Side-chain changes in a minibinder against a winged helix-turn-helix regulator

A helical phenylalanine, with aliphatic and polar residues around it, marked the binding site on the target, a winged helix-turn-helix transcriptional regulator from an unclassified Caudoviricetes phage. All structures and outcomes reported here were computed with a structural model and remain unverified by measurement.

The target sequence, possibly a single domain of the protein, was: MLLIDSSLAKIYTIQGTDGQSHKLNTIDKFIYQYLANSILDSESVSEKGISYDLGVSLGTVNNCIKKLVKVGFISKDRVKHKGQWKGTTYKVYDFLSLEGVEYFNLKGEQL

The starting design, a 69-residue minibinder, was: NKRLASLLKKLKIGLSSGDKKEIKKVIRLAFSYLIKIDKNDDDDDDEDDEIADEILELLIQAWPIIKRS

Predicted starting complex, target first:
Amino acid sequence: MLLIDSSLAKIYTIQGTDGQSHKLNTIDKFIYQYLANSILDSESVSEKGISYDLGVSLGTVNNCIKKLVKVGFISKDRVKHKGQWKGTTYKVYDFLSLEGVEYFNLKGEQL
Amino acid sequence: NKRLASLLKKLKIGLSSGDKKEIKKVIRLAFSYLIKIDKNDDDDDDEDDEIADEILELLIQAWPIIKRS
Repeated sequence: MLLIDSSLAKIYTIQGTDGQSHKLNTIDKFIYQYLANSILDSESVSEKGISYDLGVSLGTVNNCIKKLVKVGFISKDRVKHKGQWKGTTYKVYDFLSLEGVEYFNLKGEQL
Repeated sequence: NKRLASLLKKLKIGLSSGDKKEIKKVIRLAFSYLIKIDKNDDDDDDEDDEIADEILELLIQAWPIIKRS
């Protein structure tokens, strides 16, 4: 099942409680939705898998994920097994439920 | 804006083809172009964001093909 929120598509910048402004590019939005859909479908996800599916570099995927973590859209946890790093799990938050965050469109209007 | 509009047209044509190989090819082309545009800071055309939004919606509609390949 594919879910799209039209308000996500209209976000140009995000201003957090720290006063920092972050531009949310189309790739950032798609990767956020990719993660949300994968979790809803109980599918595993990795940066390499995203890179392969989309045909974009690992570095690009990593930067997008770092931005999504920084703005609070997702959280990323490393999984250990016997003291060794085995992988990563993601939690995806509803961006409409975040507190202290303001969203702006291209015209600078608060959403 | 000309490149985004051309991409949108190619994406619409490719997605309506019914050919999964062609659909996947045009989807990968779309992500390649979006990355190029994101790297250029000299984006001074306000209407590019509206075209990018439509591209995003089409890519999300194509999710079953993107993930299940």

The binder met the site with its second and third helices. Each round made one or more changes to the best design so far, the incumbent, and was compared with it. Changed residues always belong to the binder.

Round 1 made R28→A, L34→H and I35→L in helix 2. R28 had hydrogen-bonded to the backbone of target Y52, L34 had rested on target T26 and I27, and I35 on target I27, V56 and T60. The variant scored far below the incumbent, and the model could not place it reliably. Losing a hydrogen bond and putting a polar ring against I27 may both have contributed, but the changes were not separated.

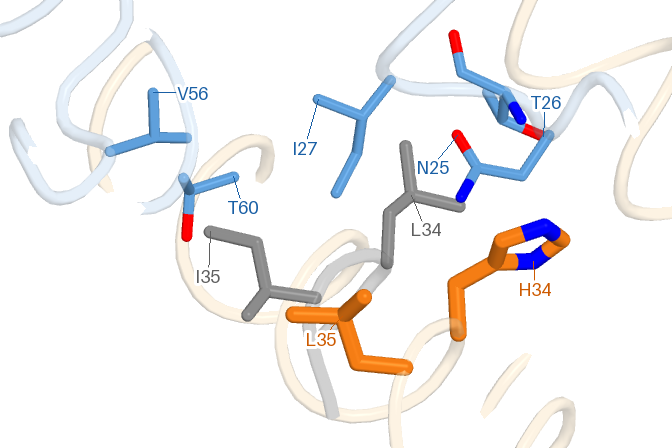
L34→H and I35→L near target T26, I27, V56 and T60, with old side chains in gray, new ones in orange and target residues in blue. Here and below, any dashes link polar atoms that lie close in one sampled model; the text goes by what most predictions agree on, which may be fewer bonds.

Round 2 combined F31→A in helix 2 with K67→E in helix 3. F31 had lain against target I27, F30, L54 and V56, while K67 had hydrogen-bonded to target Y34 and formed a salt bridge with target E43. Predicted affinity decreased, and no dependable binding mode emerged. Alanine would leave a nonpolar patch largely uncovered, and glutamate would face a like charge, so either could have been responsible.

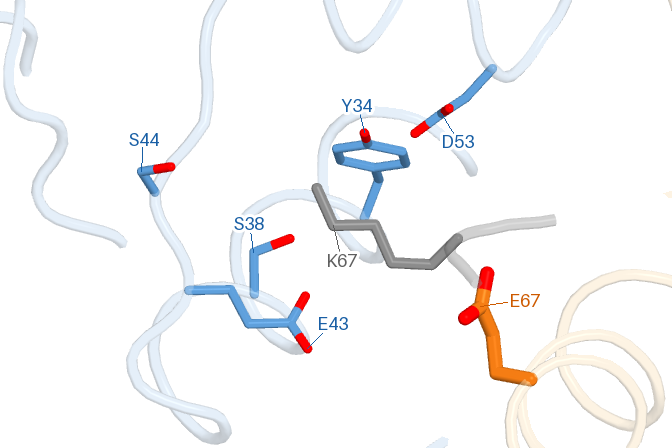
K67→E near target Y34 and E43, with the variant superimposed on the earlier design's pose.

Round 3 introduced D49→Y, L56→M and I60→K in helix 3. D49 had touched target L106, L56 had sat among target A9, T26, K29 and F30, and I60 had met target F30 and Q33. This design was expected to be a weaker binder, and its position on the target was uncertain. A charge beside the F30 ring was one plausible cost among the combined changes.

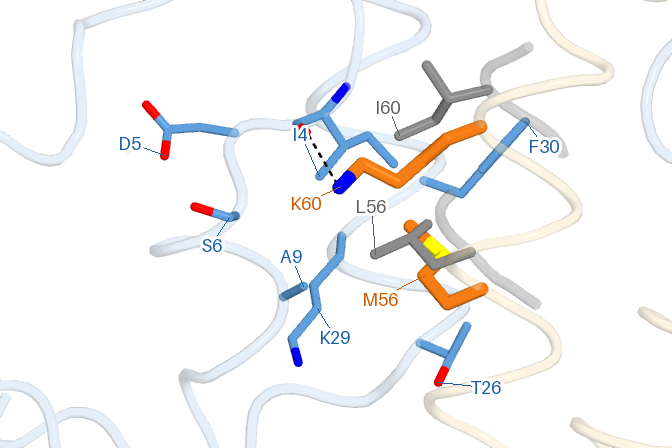
L56→M and I60→K near target A9, T26, K29 and F30.

Round 4 tested I35→E alone, replacing the isoleucine that touched target I27, V56 and T60. The change was computed to be favorable and was carried forward. E35 stayed against V56 and T60 and added hydrogen bonds to the backbone of target S57 and the side chains of S57 and T60. A carboxylate suits such a cluster of amide and hydroxyl donors. This gain apparently outweighed lost packing of binder F31 on target I27 and binder D38 on target N25, and a lost salt bridge from binder D53 to target K29.

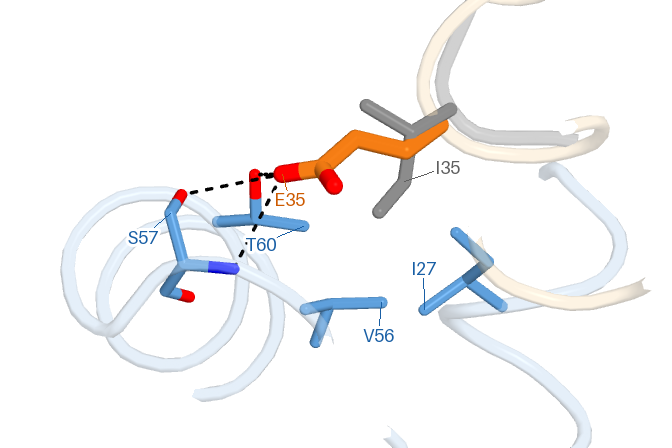
I35→E with target I27, V56, S57 and T60.

Round 5 paired D38→N in helix 2 with L59→M in helix 3. In the incumbent, D38 hydrogen-bonded to target N25 and L59 leaned on target F30. The pair scored above the incumbent, and both changes were kept. N38 lay against N25 without the hydrogen bond, M59 remained on F30, and binder F31 gained contact with target V56. Flexible methionine may have fitted the ring better, although the contacts gave no clear explanation and neither change was tested alone.

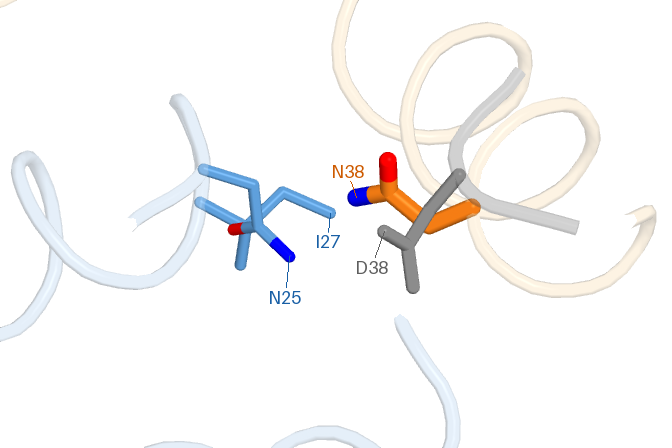
D38→N beside target N25 and I27.

Round 6 made D49→Y and P64→Q in helix 3, where D49 had touched target L106 and P64 target M1. By the model, the variant was less likely to bind. Y49 kept L106 and reached target K10, hydrogen-bonding to its backbone, while Q64 stayed on M1. Elsewhere, binder F31 regained target I27, and binder D41 formed a salt bridge with target K23. These added contacts did not explain the decline; removing proline may have altered the shape of the helix.

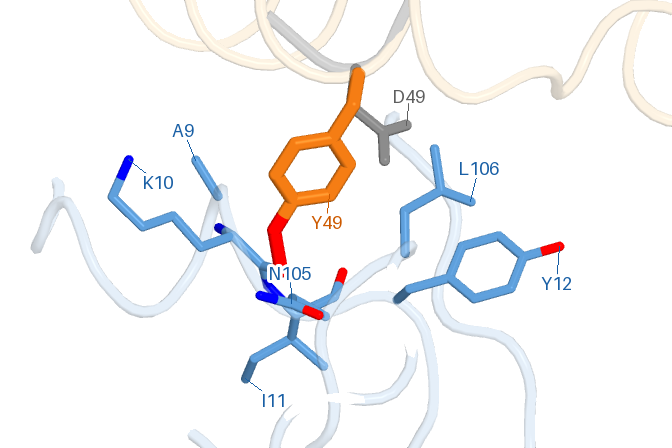
D49→Y near target K10, Y12 and L106.

Round 7 tested L56→V alone, at the leucine seated among target A9, T26, K29 and F30. Predicted affinity decreased sharply. V56 of the binder reached only T26, and binder D53 lost target A9, although binder F31 picked up target I27. Valine is shorter than leucine and branches closer to the backbone, so it probably could not fill this recess. It is also less suited to a helix.

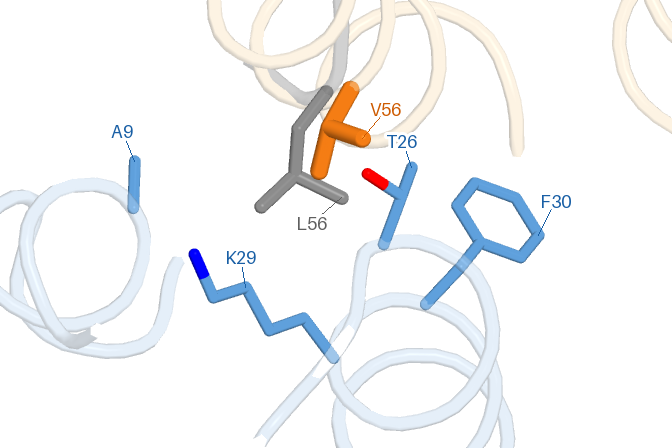
L56→V among target A9, T26, K29 and F30.

Round 8 made E57→I at a helix 3 position that only grazed target S6 and A9. The variant scored level with the incumbent and was not adopted. I57 brushed A9, and binder F31 again met target I27. The position seemed too peripheral for an added nonpolar group to bury much surface.

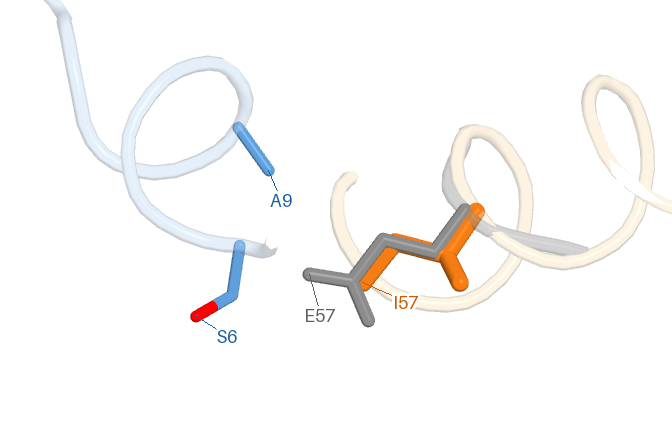
E57→I near target S6 and A9.

Round 9 combined E35→K, D46→H and K67→M. E35 had held the hydrogen bonds to target S57 and T60, D46 in helix 3 had skimmed target L106, and K67 had paired with target E43. The result was expected to be a much weaker binder, with no reliable placement. Lysine cannot accept the hydrogen bonds that glutamate did, and methionine cannot form a salt bridge, so polar anchors at both ends of the site were probably lost together.

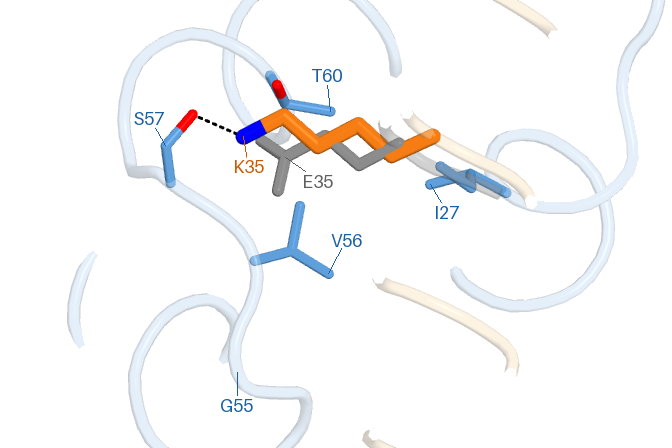
E35→K near target V56, S57 and T60.

Round 10 made F31→M, E35→Q and E47→W. F31 had covered target F30, L54 and V56, E35 had bonded to target S57 and T60, and E47 in helix 3 had no persistent partner on the target. The set was computed to be strongly unfavorable, and the model did not settle on a complex. Glutamine has the length of glutamate without its charge, which may have weakened the hydrogen bonds, but the other changes could also have mattered.

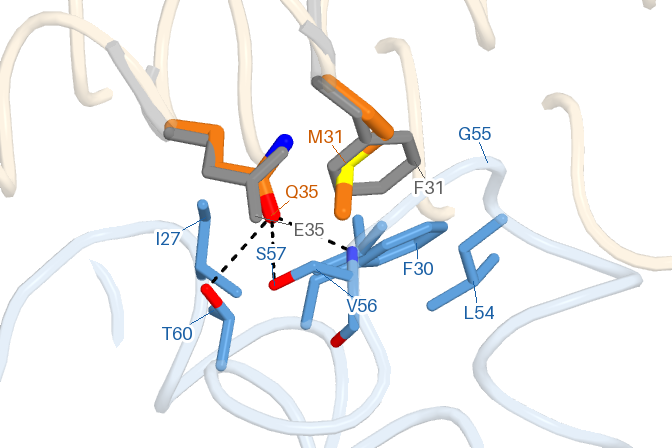
E35→Q and F31→M near target F30, L54, V56, S57 and T60.

Round 11 paired F31→R, at the contact with target F30, L54 and V56, with E35→I, which restored the starting residue in place of the glutamate bonded to target S57 and T60. The design fell far below the incumbent in score and had no trustworthy pose. Round 4 had already favored glutamate over isoleucine, and arginine probably added the cost of a charge against nonpolar side chains.

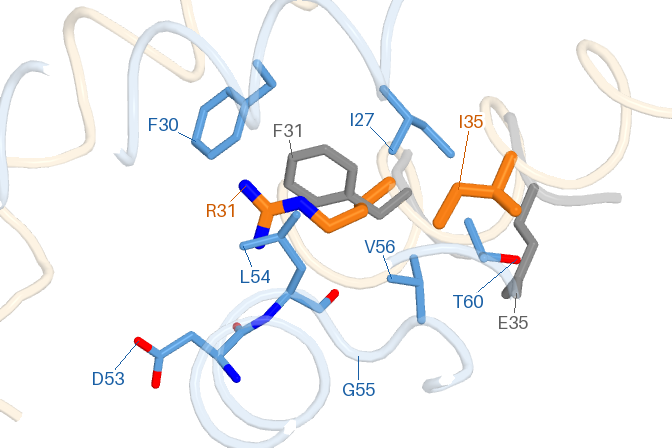
E35→I and F31→R near target F30, L54, V56 and T60, with the variant overlaid on the earlier design's pose.

Round 12 introduced N38→E and, in helix 3, D53→Y. The old residues had rested on target N25 and A9, respectively. The model made this variant much less likely to bind. E38 hydrogen-bonded to N25, Y53 lay on target S6 and A9, and binder L56 gained target I4. The contacts did not account for so large a drop. An acid at position 38 had also been on the lower-scoring side in round 5, but neither comparison isolated it.

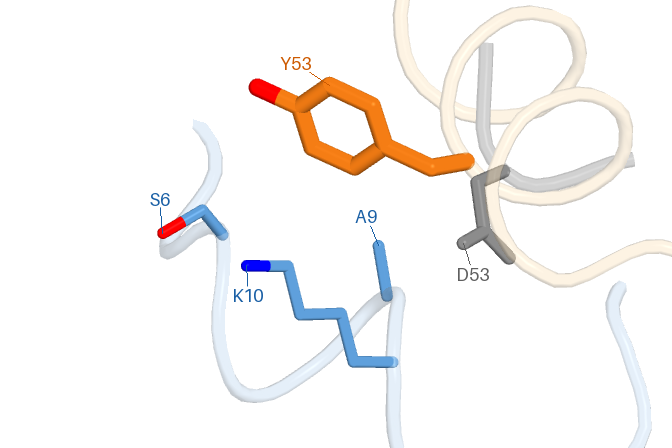
D53→Y near target S6, A9 and K10.

Round 13 made F31→G, E57→Q and Q61→L. F31 had packed against target F30, L54 and V56, E57 had grazed target S6 and A9, and Q61 in helix 3 had made no lasting contact. Predicted affinity decreased. G31 made only faint contact with the patch, while Q57 brushed target A9 and L61 target I4. New contacts from binder R28, E35 and D44 to target Y52, S57 and K23, respectively, did not compensate. Glycine was the likeliest cause, since it removes nonpolar surface and tends to loosen a helix.

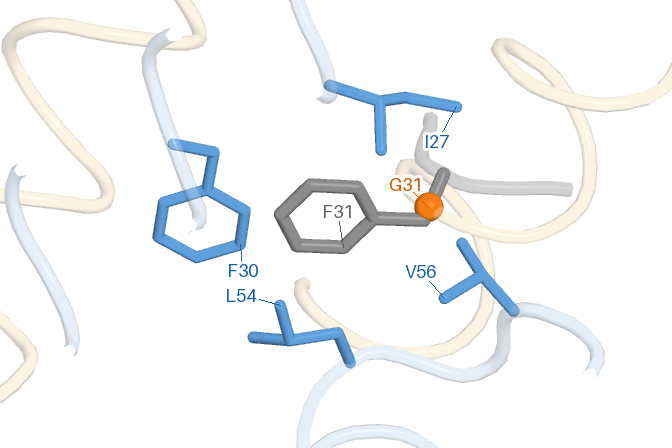
F31→G facing target I27, F30, L54 and V56.

Round 14 combined L56→Y, E57→K and W63→F in helix 3. L56 had filled the recess beside target F30, E57 had lain close to target S6 and A9, and W63 had spanned target F30, Y34, D53 and L54. The combination was computed to be highly unfavorable. Y56 kept target A9, T26 and K29 but lost F30, and K57 hardly reached A9. F63 retained F30 and Y34 but exchanged D53 and L54 for target M1 and N37, while binder K67 gained target Y34 and S38. A bulkier residue at 56 and a smaller ring at 63 may have unseated the helix.

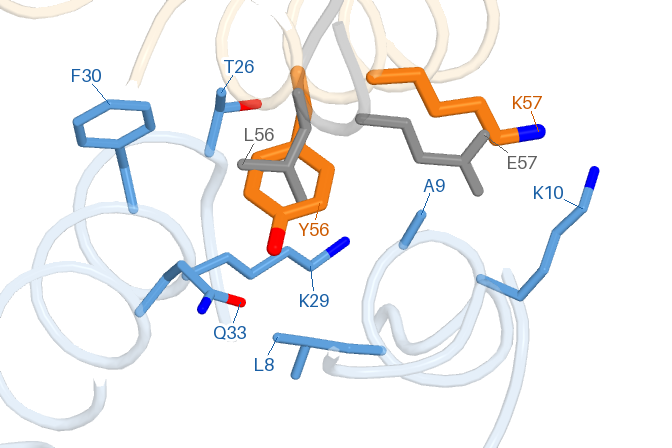
L56→Y and E57→K near target A9, T26, K29 and F30.

Round 15 made E35→D, K39→A and L56→Q. E35 had bonded to target S57 and T60, K39 in helix 2 had lightly touched T60, and L56 had sat against target A9, T26, K29 and F30. A far weaker binder was predicted, and its placement was unresolved. Aspartate may have been too short to reach the donors, and glutamine put a polar amide where nonpolar bulk had been.

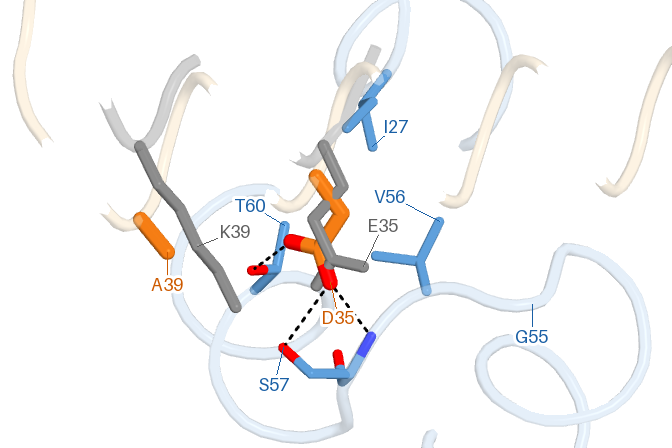
E35→D and K39→A near target V56, S57 and T60.

Round 16 paired E57→W, at the marginal contact with target S6 and A9, with K67→R, at the salt bridge to target E43. The variant scored below the incumbent. W57 lay against S6 and R67 preserved the salt bridge, so no major lost interaction explained the result. The large indole may have been poorly accommodated at the rim.

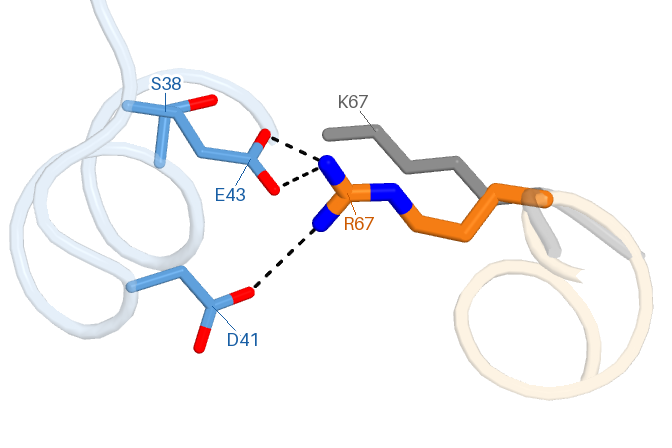
K67→R near target S38, D41 and E43.

Round 17 introduced K10→R in helix 1, F31→L in helix 2 and I66→V in helix 3. Only F31 had been in steady contact with the target, at F30, L54 and V56. Predicted affinity increased, and all three changes were carried forward. L31 kept F30 and L54, while R10 and V66 had no steady partners. Binder I27 now reached target F30, binder R28 lay on target L54, and binder K67 added a salt bridge to target D41, although binder N38 and D53 lost target N25 and A9. The smaller leucine may have let helix 2 settle closer.

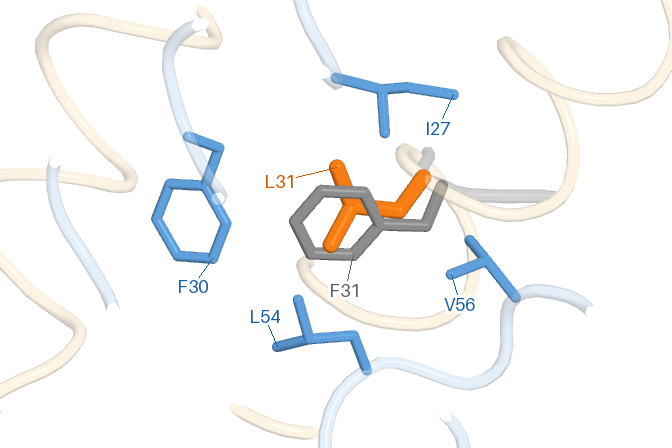
F31→L with target I27, F30, L54 and V56.

Round 18 tested D49→Y alone, at the aspartate touching target L106. Predicted affinity was essentially unchanged, and the incumbent was retained. Y49 lay on target Y12 and L106 and hydrogen-bonded to target K29 and the backbone of target I11. These new contacts brought no net benefit, perhaps because they replaced interactions with water. The result pointed to the accompanying changes as the cost in rounds 3 and 6, though those used different backgrounds.

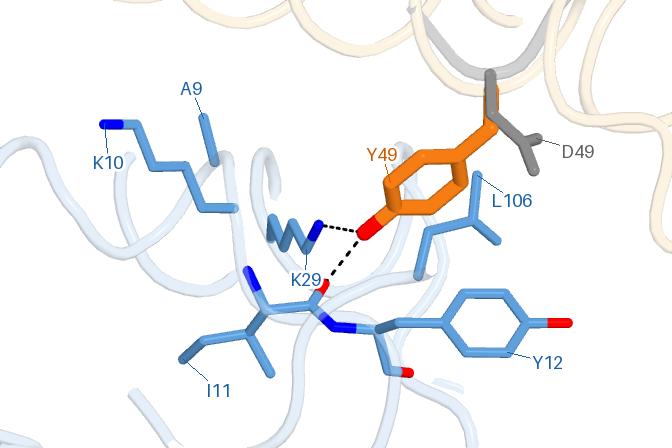
D49→Y near target I11, Y12, K29 and L106.

Round 19 made L31→F, returning phenylalanine to the position where leucine touched target F30 and L54. The change was computed to be unfavorable, and leucine was kept. F31 reached target I27 and V56 as well, but binder I27 lost target F30 and binder R28 lost target L54. This single change supported a role for leucine in round 17: the larger ring touched more of the target itself but apparently kept its neighbors from doing so.

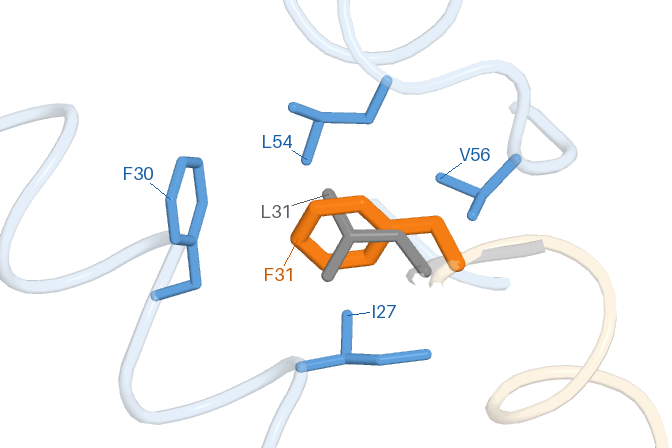
L31→F with target I27, F30, L54 and V56.

The best design overall was that of round 17, carrying K10→R, F31→L, I35→E, D38→N, L59→M and I66→V. It scored far above the starting design, and its interface was modelled with confidence.

Its sequence was: NKRLASLLKRLKIGLSSGDKKEIKKVIRLALSYLEKINKNDDDDDDEDDEIADEILELMIQAWPIVKRS

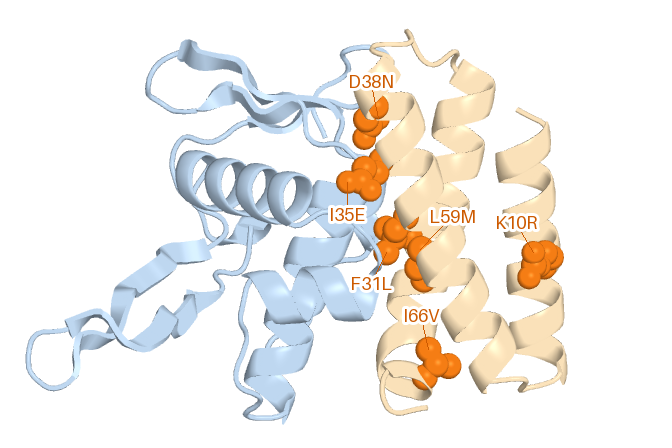
The whole final complex, with the target in pale blue, the binder in pale orange and side chains that differ from the start as orange spheres.

Overall, the predictions favored a closely fitted nonpolar core around target F30, formed by binder I27, L31, L56, M59, I60 and W63, with binder L34 nearby on target T26 and I27. Single changes showed that size mattered in both directions: leucine was preferred to the shorter valine at position 56 and to the larger phenylalanine at position 31. Beside this core, the model favored glutamate at binder position 35, accepting hydrogen bonds from target S57 and T60. The best design also used binder R28 to bond to the backbone of target Y52 and D53, and binder K67 and R68 to pair with the acidic edge at target D41 and E43, though their individual contributions were not tested.

The predictions argued against charged or polar residues in the core, alanine or glycine at position 31, replacement of E35, and loss of the positive charge at position 67, although much of that evidence came from combined changes. Tyrosine at position 49 and isoleucine at position 57 left predicted affinity about the same, suggesting that fit around target F30 and the hydrogen bonds to target S57 and T60 deserved priority over extra contacts at the rim.